Designing a minibinder against zebrafish pleckstrin homology domain-containing family J member 1

The target, from Danio rerio: MRFNEKELVFLSRQPTQRAAELGMRGPKKGDVVKKRFVKLIVNFLFYFRTDEDEPIGALLLEQCRVEREDLQVFSIVFLDEAERKYLFECDSQEQCAEWIDAIIKASYEFMRKNLVYYRTEIHRLTGKDPLEQYGISDETRFQVNSALPPLPPPPPPT

The starting binder, 65 residues long: GLTYEEVEKMLARLLKKLRKSGGKDAEVTKMLFKLAQQMYKHIQLADRFRRRRRRRSSQFDLDDQ

Modelled complex:
């Protein structure tokens, strides 16, 4: 991908949901675990060299699977053609569980489900759509034959 | 500003409160509208990056070191 670096750096400075120094191994043969500062922001996982404020990379959290590999180790496997796998080492079992849960909930598919849920419930209770002012214009962009299939809204995570 | 997770937590709390009032708490309704709009903006930001990527790759390398 070739996003504008300025846009990614700007995004990496948005309010951070979670951040920690983790061991991280990339998907290439011969990659080794290195310490990275990792930030979860919206649906991105940014990683940095320690003590640097510009990211060295970012993972877009969609069409991916998060798995626990060991008590303190999780992985993210991207289900696209390359089948890339990133491995992360945490400092505790609790931290590992928290990261897994947070990454699943930060996925684009999960965020869409939550928005539909809250929009629908607020409308049901008040008789008014909280997003009416944004109109159909955003839906029109969706109708321009997007290659991505829409996800059906799953039940709320309660 | 608030993170997506913070917005979602507040939406959950306030929605529960609105249900208890039978949908009749105008201040809670106003807050729920603002929070739902903030959640929408987070998703629109995420959607912008999905539509602007040049490949179907889920990885973006800014520096290959």
């Amino acid at each position: 991908m070739r996003f504008n670096e300025k846009e990614l750096v700007f995004l990496s400075r948005q309010p951070t949901q979670r951040a920690a120094e983790l061991g991280m191994r990339g998907p290439k043969k011969g990659d080794v675990v290195k310490k990275r500062f990792v930030k979860l922001i919206v649906n991105f996982l940014f990683y940095f060299r320690t003590d640097e404020d510009e990211p060295i990379g970012a993972l877009l959290l969609e069409q991916c699977r998060v798995e626990r590999e060991d008590l303190q180790v999780f992985s993210i496997v991207f289900l696209d053609e390359a089948e890339r796998k990133y491995l992360f080492e945490c400092d505790s079992q609790e931290q590992c569980a928290e990261w897994i849960d947070a990454i699943i909930k930060a996925s684009y598919e999960f965020m869409r489900k939550n928005l539909v849920y809250y929009r629908t419930e607020i409308h049901r209770l008040t008789g008014k759509d909280p997003l009416e002012q944004y109109g159909i214009s955003d839906e029109t962009r969706f109708q321009v034959n997007s290659a991505l299939p829409p996800l059906p809204p799953p039940p709320p995570p309660t | 500003g608030l993170t997506y997770e913070e917005v979602e937590k507040m939406l959950a709390r306030l929605l529960k409160k609105l249900r208890k009032s039978g949908g009749k708490d105008a201040e809670v309704t106003k807050m729920l509208f603002k929070l739902a709009q903030q959640m929408y903006k987070h998703i629109q930001l995420a959607d912008r990056f999905r539509r602007r990527r040049r490949r179907r790759s889920s990885q973006f390398d800014l520096d290959d070191q």

The site has two parts. The binder's two helices lie against a helical stretch of the target that presents Y108, M111, L115, Y118 and I122. The end of the second helix and the tail after it reach a neighboring surface around target L8, L11 and F44, where a short binder strand pairs with the target strand from I56 to L60.

All structures and changes in binding here are computed, and none has been checked by measurement. Each round makes substitutions in the reference, the best design so far, beginning with the starting binder.

Round 1. M39L and R50W alter the second helix, where M39 touches target L115 and Y118, and R50 forms a salt bridge with target E62. The substitutions are predicted to be neutral for affinity and are not kept. Leucine loses Y118, while tryptophan hydrogen-bonds to E62 and stays against target Y108, which may make up for the salt bridge.

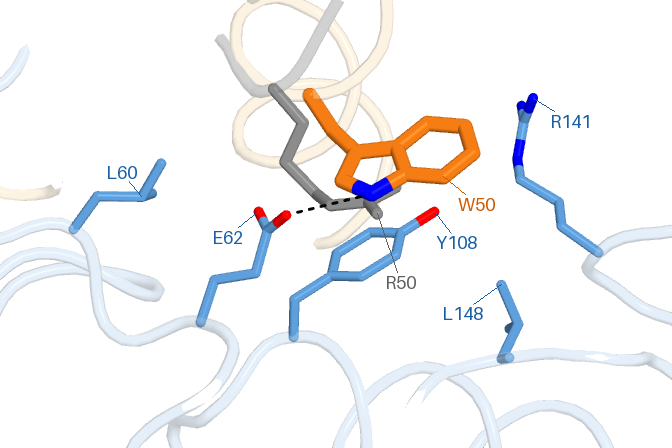
R50W near target E62 and Y108, with the old side chain gray, the new one orange and target residues blue. In every panel, a dashed line is a polar contact in that particular model; the discussion ignores those that don't recur across predictions.

Round 2. R56K changes a loop residue that grazes target D80, and F60Y a strand residue resting on target L8, F44 and A58. From what the model says, the pair likely enhances binding, and it becomes the reference. The tyrosine lies against target I56 and G57 instead, and the lysine only brushes target M1 and R2. These sparse contacts do not explain the gain.

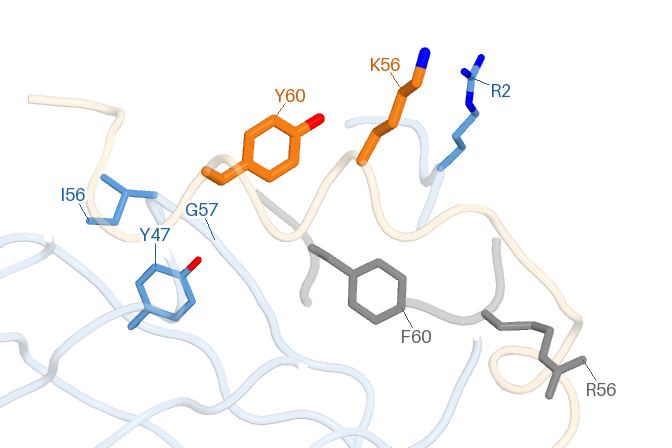
F60Y and R56K with target R2, I56 and G57, the old binder laid onto the new pose.

Round 3. R48Y and R50E replace second-helix arginines, one just reaching target E7, the other touching target E62 and Y108. Predicted binding holds steady, and the reference stays. The tyrosine hydrogen-bonds to E7, while the glutamate puts a negative charge beside E62, so a gain and a penalty may cancel.

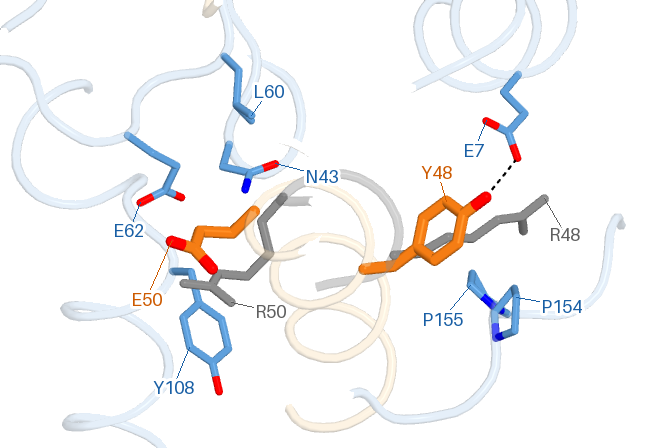
R48Y and R50E with target E7, E62 and Y108.

Round 4. A46Y enlarges a second-helix residue beside target N43, and R53W replaces a loop residue touching target M1. The substitutions reduce predicted affinity and are dropped. The tyrosine meets target L11 and V42, and the tryptophan target L8, A58 and L60. The binder shifts, perhaps to fit these rings, and its E5 loses a salt bridge to target R18.

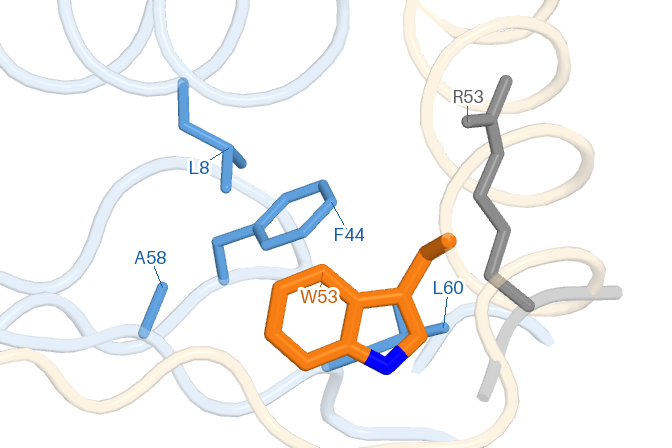
R53W with target L8, A58 and L60, the old binder laid onto the new pose.

Round 5. I43Y changes a second-helix residue against target Y108, M111 and L115, and D61F a strand residue whose backbone bonds to target Y47. The model suggests no real effect on binding, so neither is kept. In a shifted pose, the tyrosine retains L115 and hydrogen-bonds to Y108, plausibly doing the isoleucine's job. The phenylalanine makes only glancing contact.

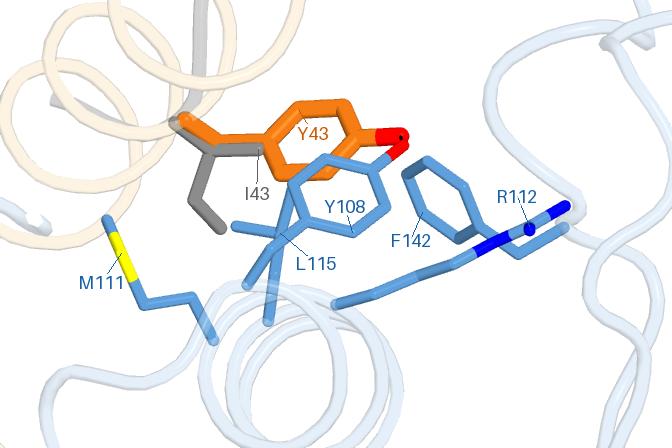
I43Y among target Y108, R112, L115 and F142.

Round 6. Y40D removes a second-helix ring lying on target L115, L131, Y134 and I136, while R52K changes a residue of the same helix with no steady partner. Computed binding improves, making this the new reference. The pose shifts, with the aspartate still beside L115 and L131 and the lysine forming a salt bridge to target E7. Either that charge pair or the reduced bulk at position 40 could be responsible.

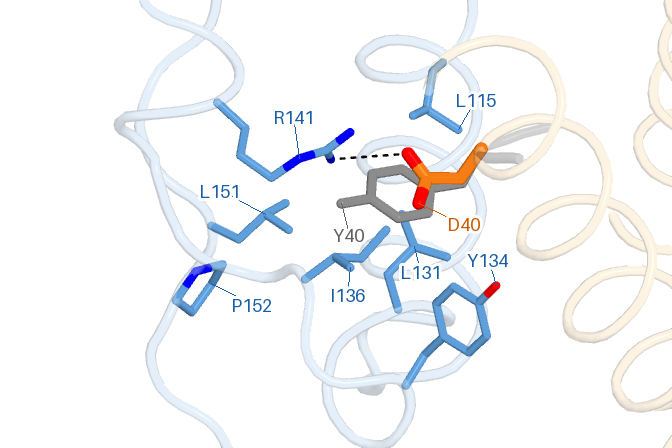
Y40D with target L115, L131, Y134 and R141.

Round 7. K41W and R50N replace second-helix residues that touch target Y134 and pair with target E62, respectively. The substitutions are expected to reduce affinity and are discarded. The tryptophan moves to target P154 and P155, and the asparagine hydrogen-bonds to E62. Since position 50 has tolerated other changes, suspicion leans toward K41W.

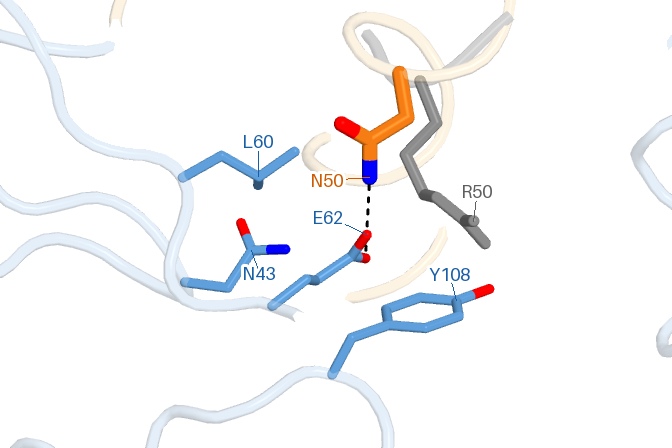
R50N with target L60, E62 and Y108.

Round 8. T3S trims a residue near the binder's N-terminus that touches target Q17. Y60F reverts the strand tyrosine, which now sits on target L8 and F44. According to the model, the pair likely diminishes binding, so the reference stands. Serine loses Q17, whereas phenylalanine keeps the tyrosine's contacts. Together with round 2, this hints that tyrosine is preferred, though neither round isolates it.

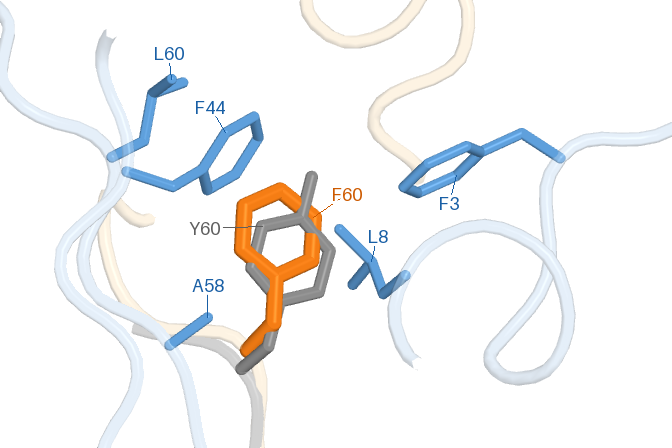
Y60F with target F3, L8, F44 and L60.

Round 9. L45I alters a second-helix residue skimming target V42. S58N alters a loop residue that pairs backbones with target L60 and contacts target F78 and E81. Predicted binding is level with the reference, which is retained. The isoleucine reaches target F142, L148 and P149, and the asparagine preserves the backbone pairing, probably leaving the tail anchored as before.

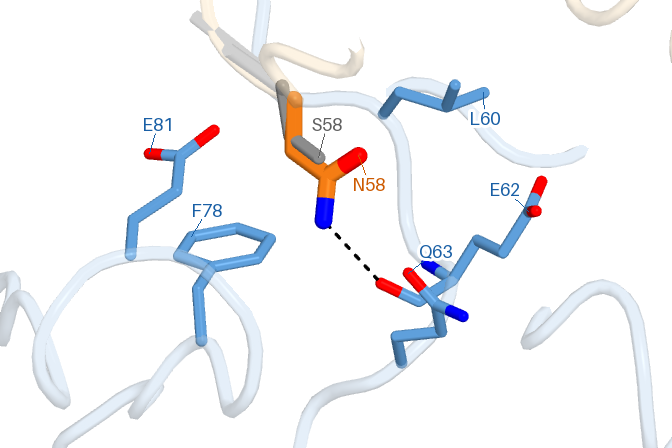
S58N with target L60, E62, F78 and E81.

Round 10. In the second helix, I43Q replaces a side chain nestled against target M111, R112 and L115, and Q44W one that hardly reaches target Y134. The substitutions lower modelled affinity and are not kept. The binder shifts, leaving glutamine on target Y108 and tryptophan on target E7. Losing the hydrophobic contact with L115, which both isoleucine and tyrosine supply, is a plausible cause.

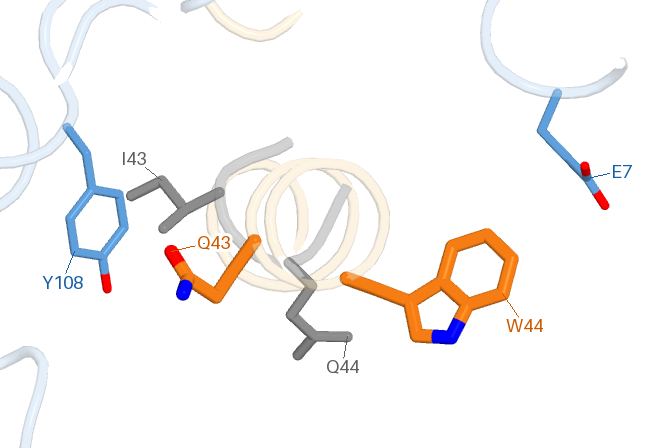
I43Q and Q44W with target Y108 and E7, the old binder laid onto the new pose.

Round 11. L11W enlarges a first-helix residue on target Y118, and K41Q removes the charge next to target Y134. By the model's account, this likely weakens binding, and the pair is dropped. Tryptophan adds target L115 and glutamine hydrogen-bonds to Y134, but binder E8 loses its hydrogen bond to Y118. Crowding there, or the missing lysine, may outweigh the additions.

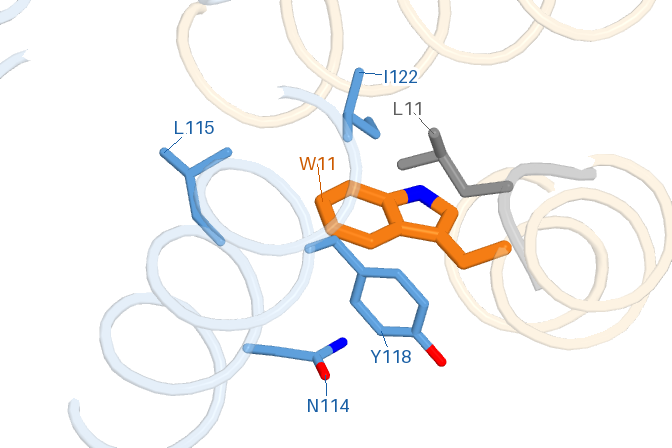
L11W with target L115, Y118 and I122.

Round 12. Q37F and F49I both fall in the second helix. Q37 hydrogen-bonds to the backbone of target P130, and F49 sits among target E7, L8, L11 and F44. Computed binding deteriorates, so the reference stays. The new phenylalanine touches target L131, Y134 and I136 but cannot make that hydrogen bond, and the smaller isoleucine no longer reaches E7. Either loss could matter.

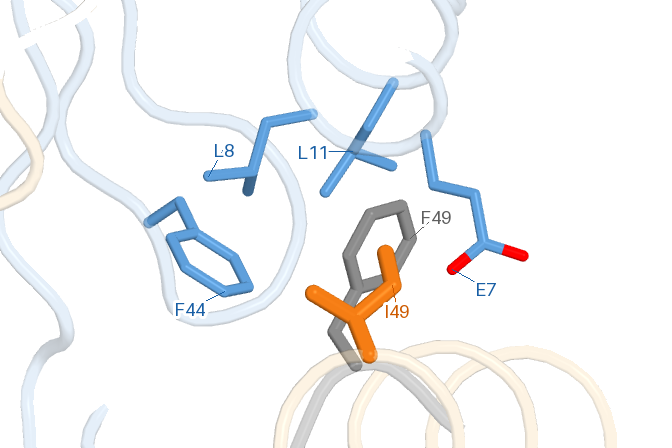
F49I with target E7, L8, L11 and F44.

Round 13. S58V and D63Q change tail residues that pair backbones with target L60 and I56, respectively. D63 also forms a salt bridge with target R49. The substitutions are predicted to reduce affinity and are set aside. Valine finds target F3, F44 and L60, but both backbone pairings and the salt bridge vanish, suggesting a loosened tail.

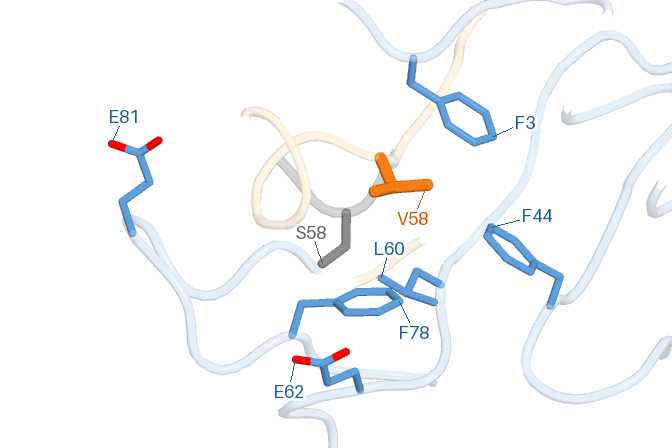
S58V with target F3, F44 and L60.

Round 14. K41Y replaces the lysine against target Y134, and S57D a loop serine hydrogen-bonded to target R84. The model indicates that binding likely diminishes, and neither is kept. Tyrosine lies along target P152 to P155, while aspartate finds no stable partner. As in round 7, a ring on these prolines seems not to repay what is lost.

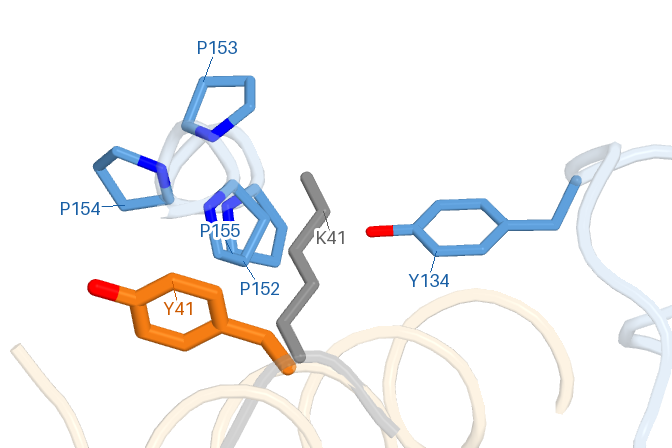
K41Y with target Y134 and P152 to P155.

Round 15. S58N and D63Y revisit the tail residues bonded to target L60 and to target I56 and R49. Modelled binding holds steady, leaving the reference in place. Asparagine again keeps the L60 pairing, and tyrosine trades the aspartate's partners for target E54 and P55. The R49 salt bridge thus appears replaceable, which points tentatively to the valine in round 13.

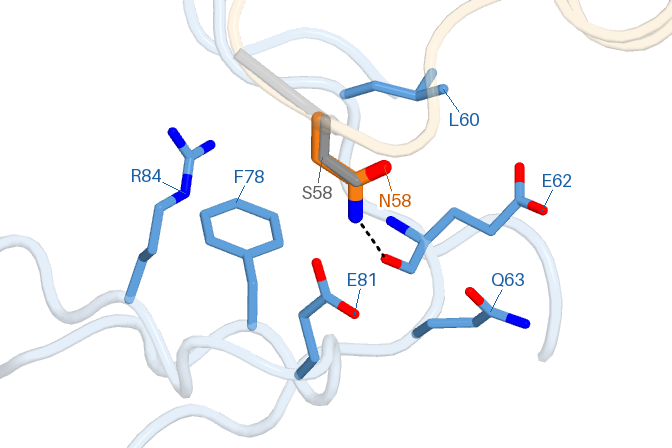
S58N beside target L60, E62 and F78.

Round 16. R48Y replaces an arginine now salt-bridged to target E7, and D61I a strand residue lightly touching target E5 and I56. The substitutions slightly enhance predicted affinity and are carried forward. Tyrosine hydrogen-bonds to E7 and leans on target L151, while isoleucine stays peripheral. The ring may help by adding surface while keeping a polar contact, although its pairing with R50E in round 3 shows no gain.

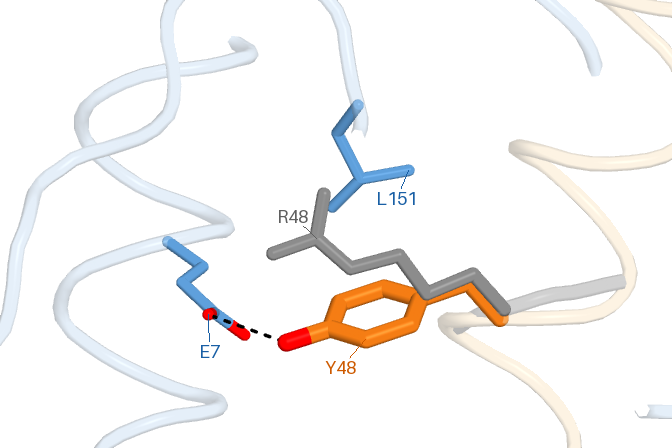
R48Y with target E7 and L151.

Round 17. Q37H and F49M change the glutamine bonded to target P130 and the ring among target E7, L8, L11 and F44. From what the model says, they likely diminish binding, and both are dropped. Histidine keeps the hydrogen bond but loses target Y134. Methionine keeps all the ring's neighbors, though a flexible chain may fill the space less well.

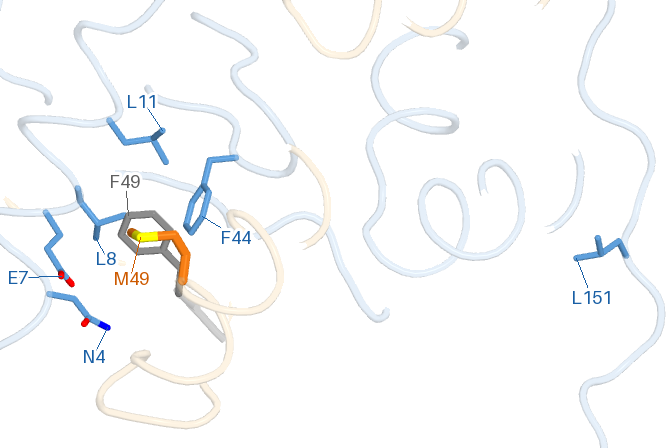
F49M with target E7, L8, L11 and F44.

Round 18. Y4I and E8A replace first-helix residues that hydrogen-bond to target N114 and Y118, respectively. Predicted binding falls below that of the reference, which stays. Isoleucine retains the tyrosine's contact with target M111, but alanine scarcely reaches the target. Neither side chain can hydrogen-bond, which probably accounts for the decline.

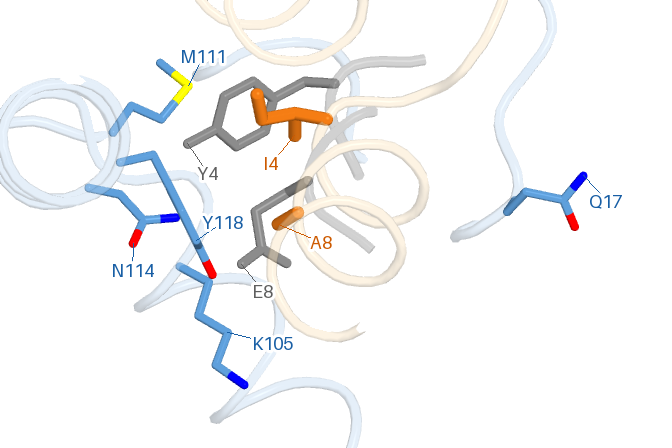
Y4I and E8A with target M111, N114 and Y118.

Round 19. A46L enlarges the alanine now against target Y108, and F49H puts a more polar ring in place of the one on target L8, L11 and F44. The substitutions greatly reduce computed affinity and are rejected. Leucine stays on Y108, but histidine leaves the hydrophobic patch for target P153 and P154. Vacating that patch is the likeliest cause, though bulk at position 46 may contribute.

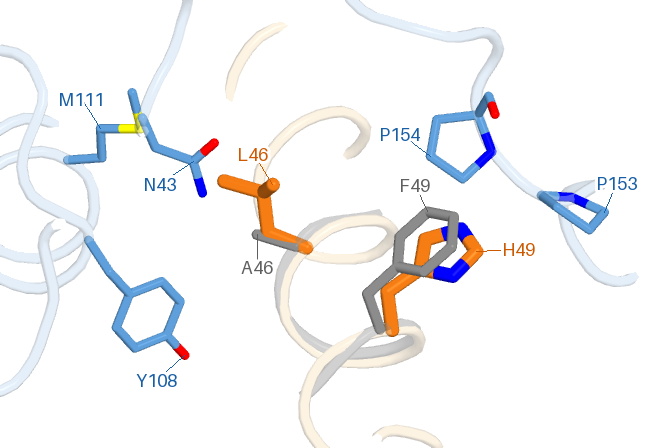
A46L and F49H with target Y108, P153 and P154, the old binder laid onto the new pose.

The best design is the one from round 16. It carries Y40D, R48Y, R52K, R56K, F60Y and D61I, and is predicted to bind far better than the starting binder, with a confidently modelled interface.

Its sequence: GLTYEEVEKMLARLLKKLRKSGGKDAEVTKMLFKLAQQMDKHIQLADYFRRKRRRKSSQYILDDQ

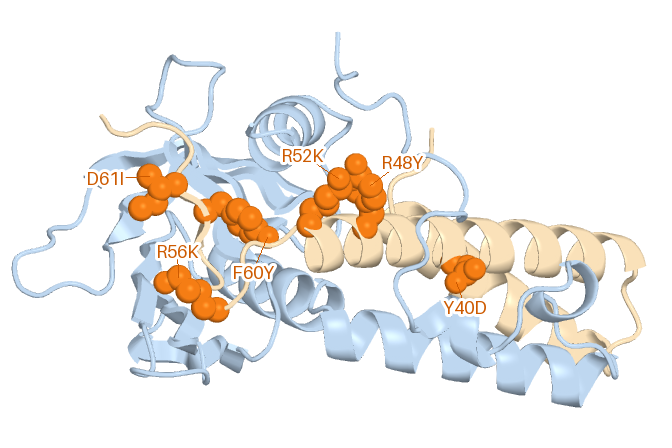
The final complex, with the target pale blue, the binder pale orange and side chains that differ from the start as orange spheres.

What does this target want from a binder? Because the substitutions come in pairs, preferences at single positions are inferences. The predictions favor a hydrophobic face, with binder L11, L15, L32, F33, M39 and I43 covering the target helix from M111 to I122, and above all phenylalanine at binder position 49 against target L8, L11 and F44. Around that face they favor hydrogen bonds from binder Y4, E8 and Q37 to target N114, Y118 and P130, respectively.

In the binder's second helix, the preferred combination is aspartate at 40, lysine at 41 and 52, alanine at 46, and tyrosine at 48 facing target E7. The tail does best in the models when its backbone pairs with the target strand, with serine or asparagine at 58 and tyrosine at 60. Binder positions 50, 61 and 63 look more permissive.

The predictions argue against replacing binder F49, adding bulk at 11 or 46, losing the hydrophobic contact at 43, or breaking the backbone pairing at 58. Larger side chains often find new contacts on this target, but seldom improve predicted binding when established ones are lost along the way.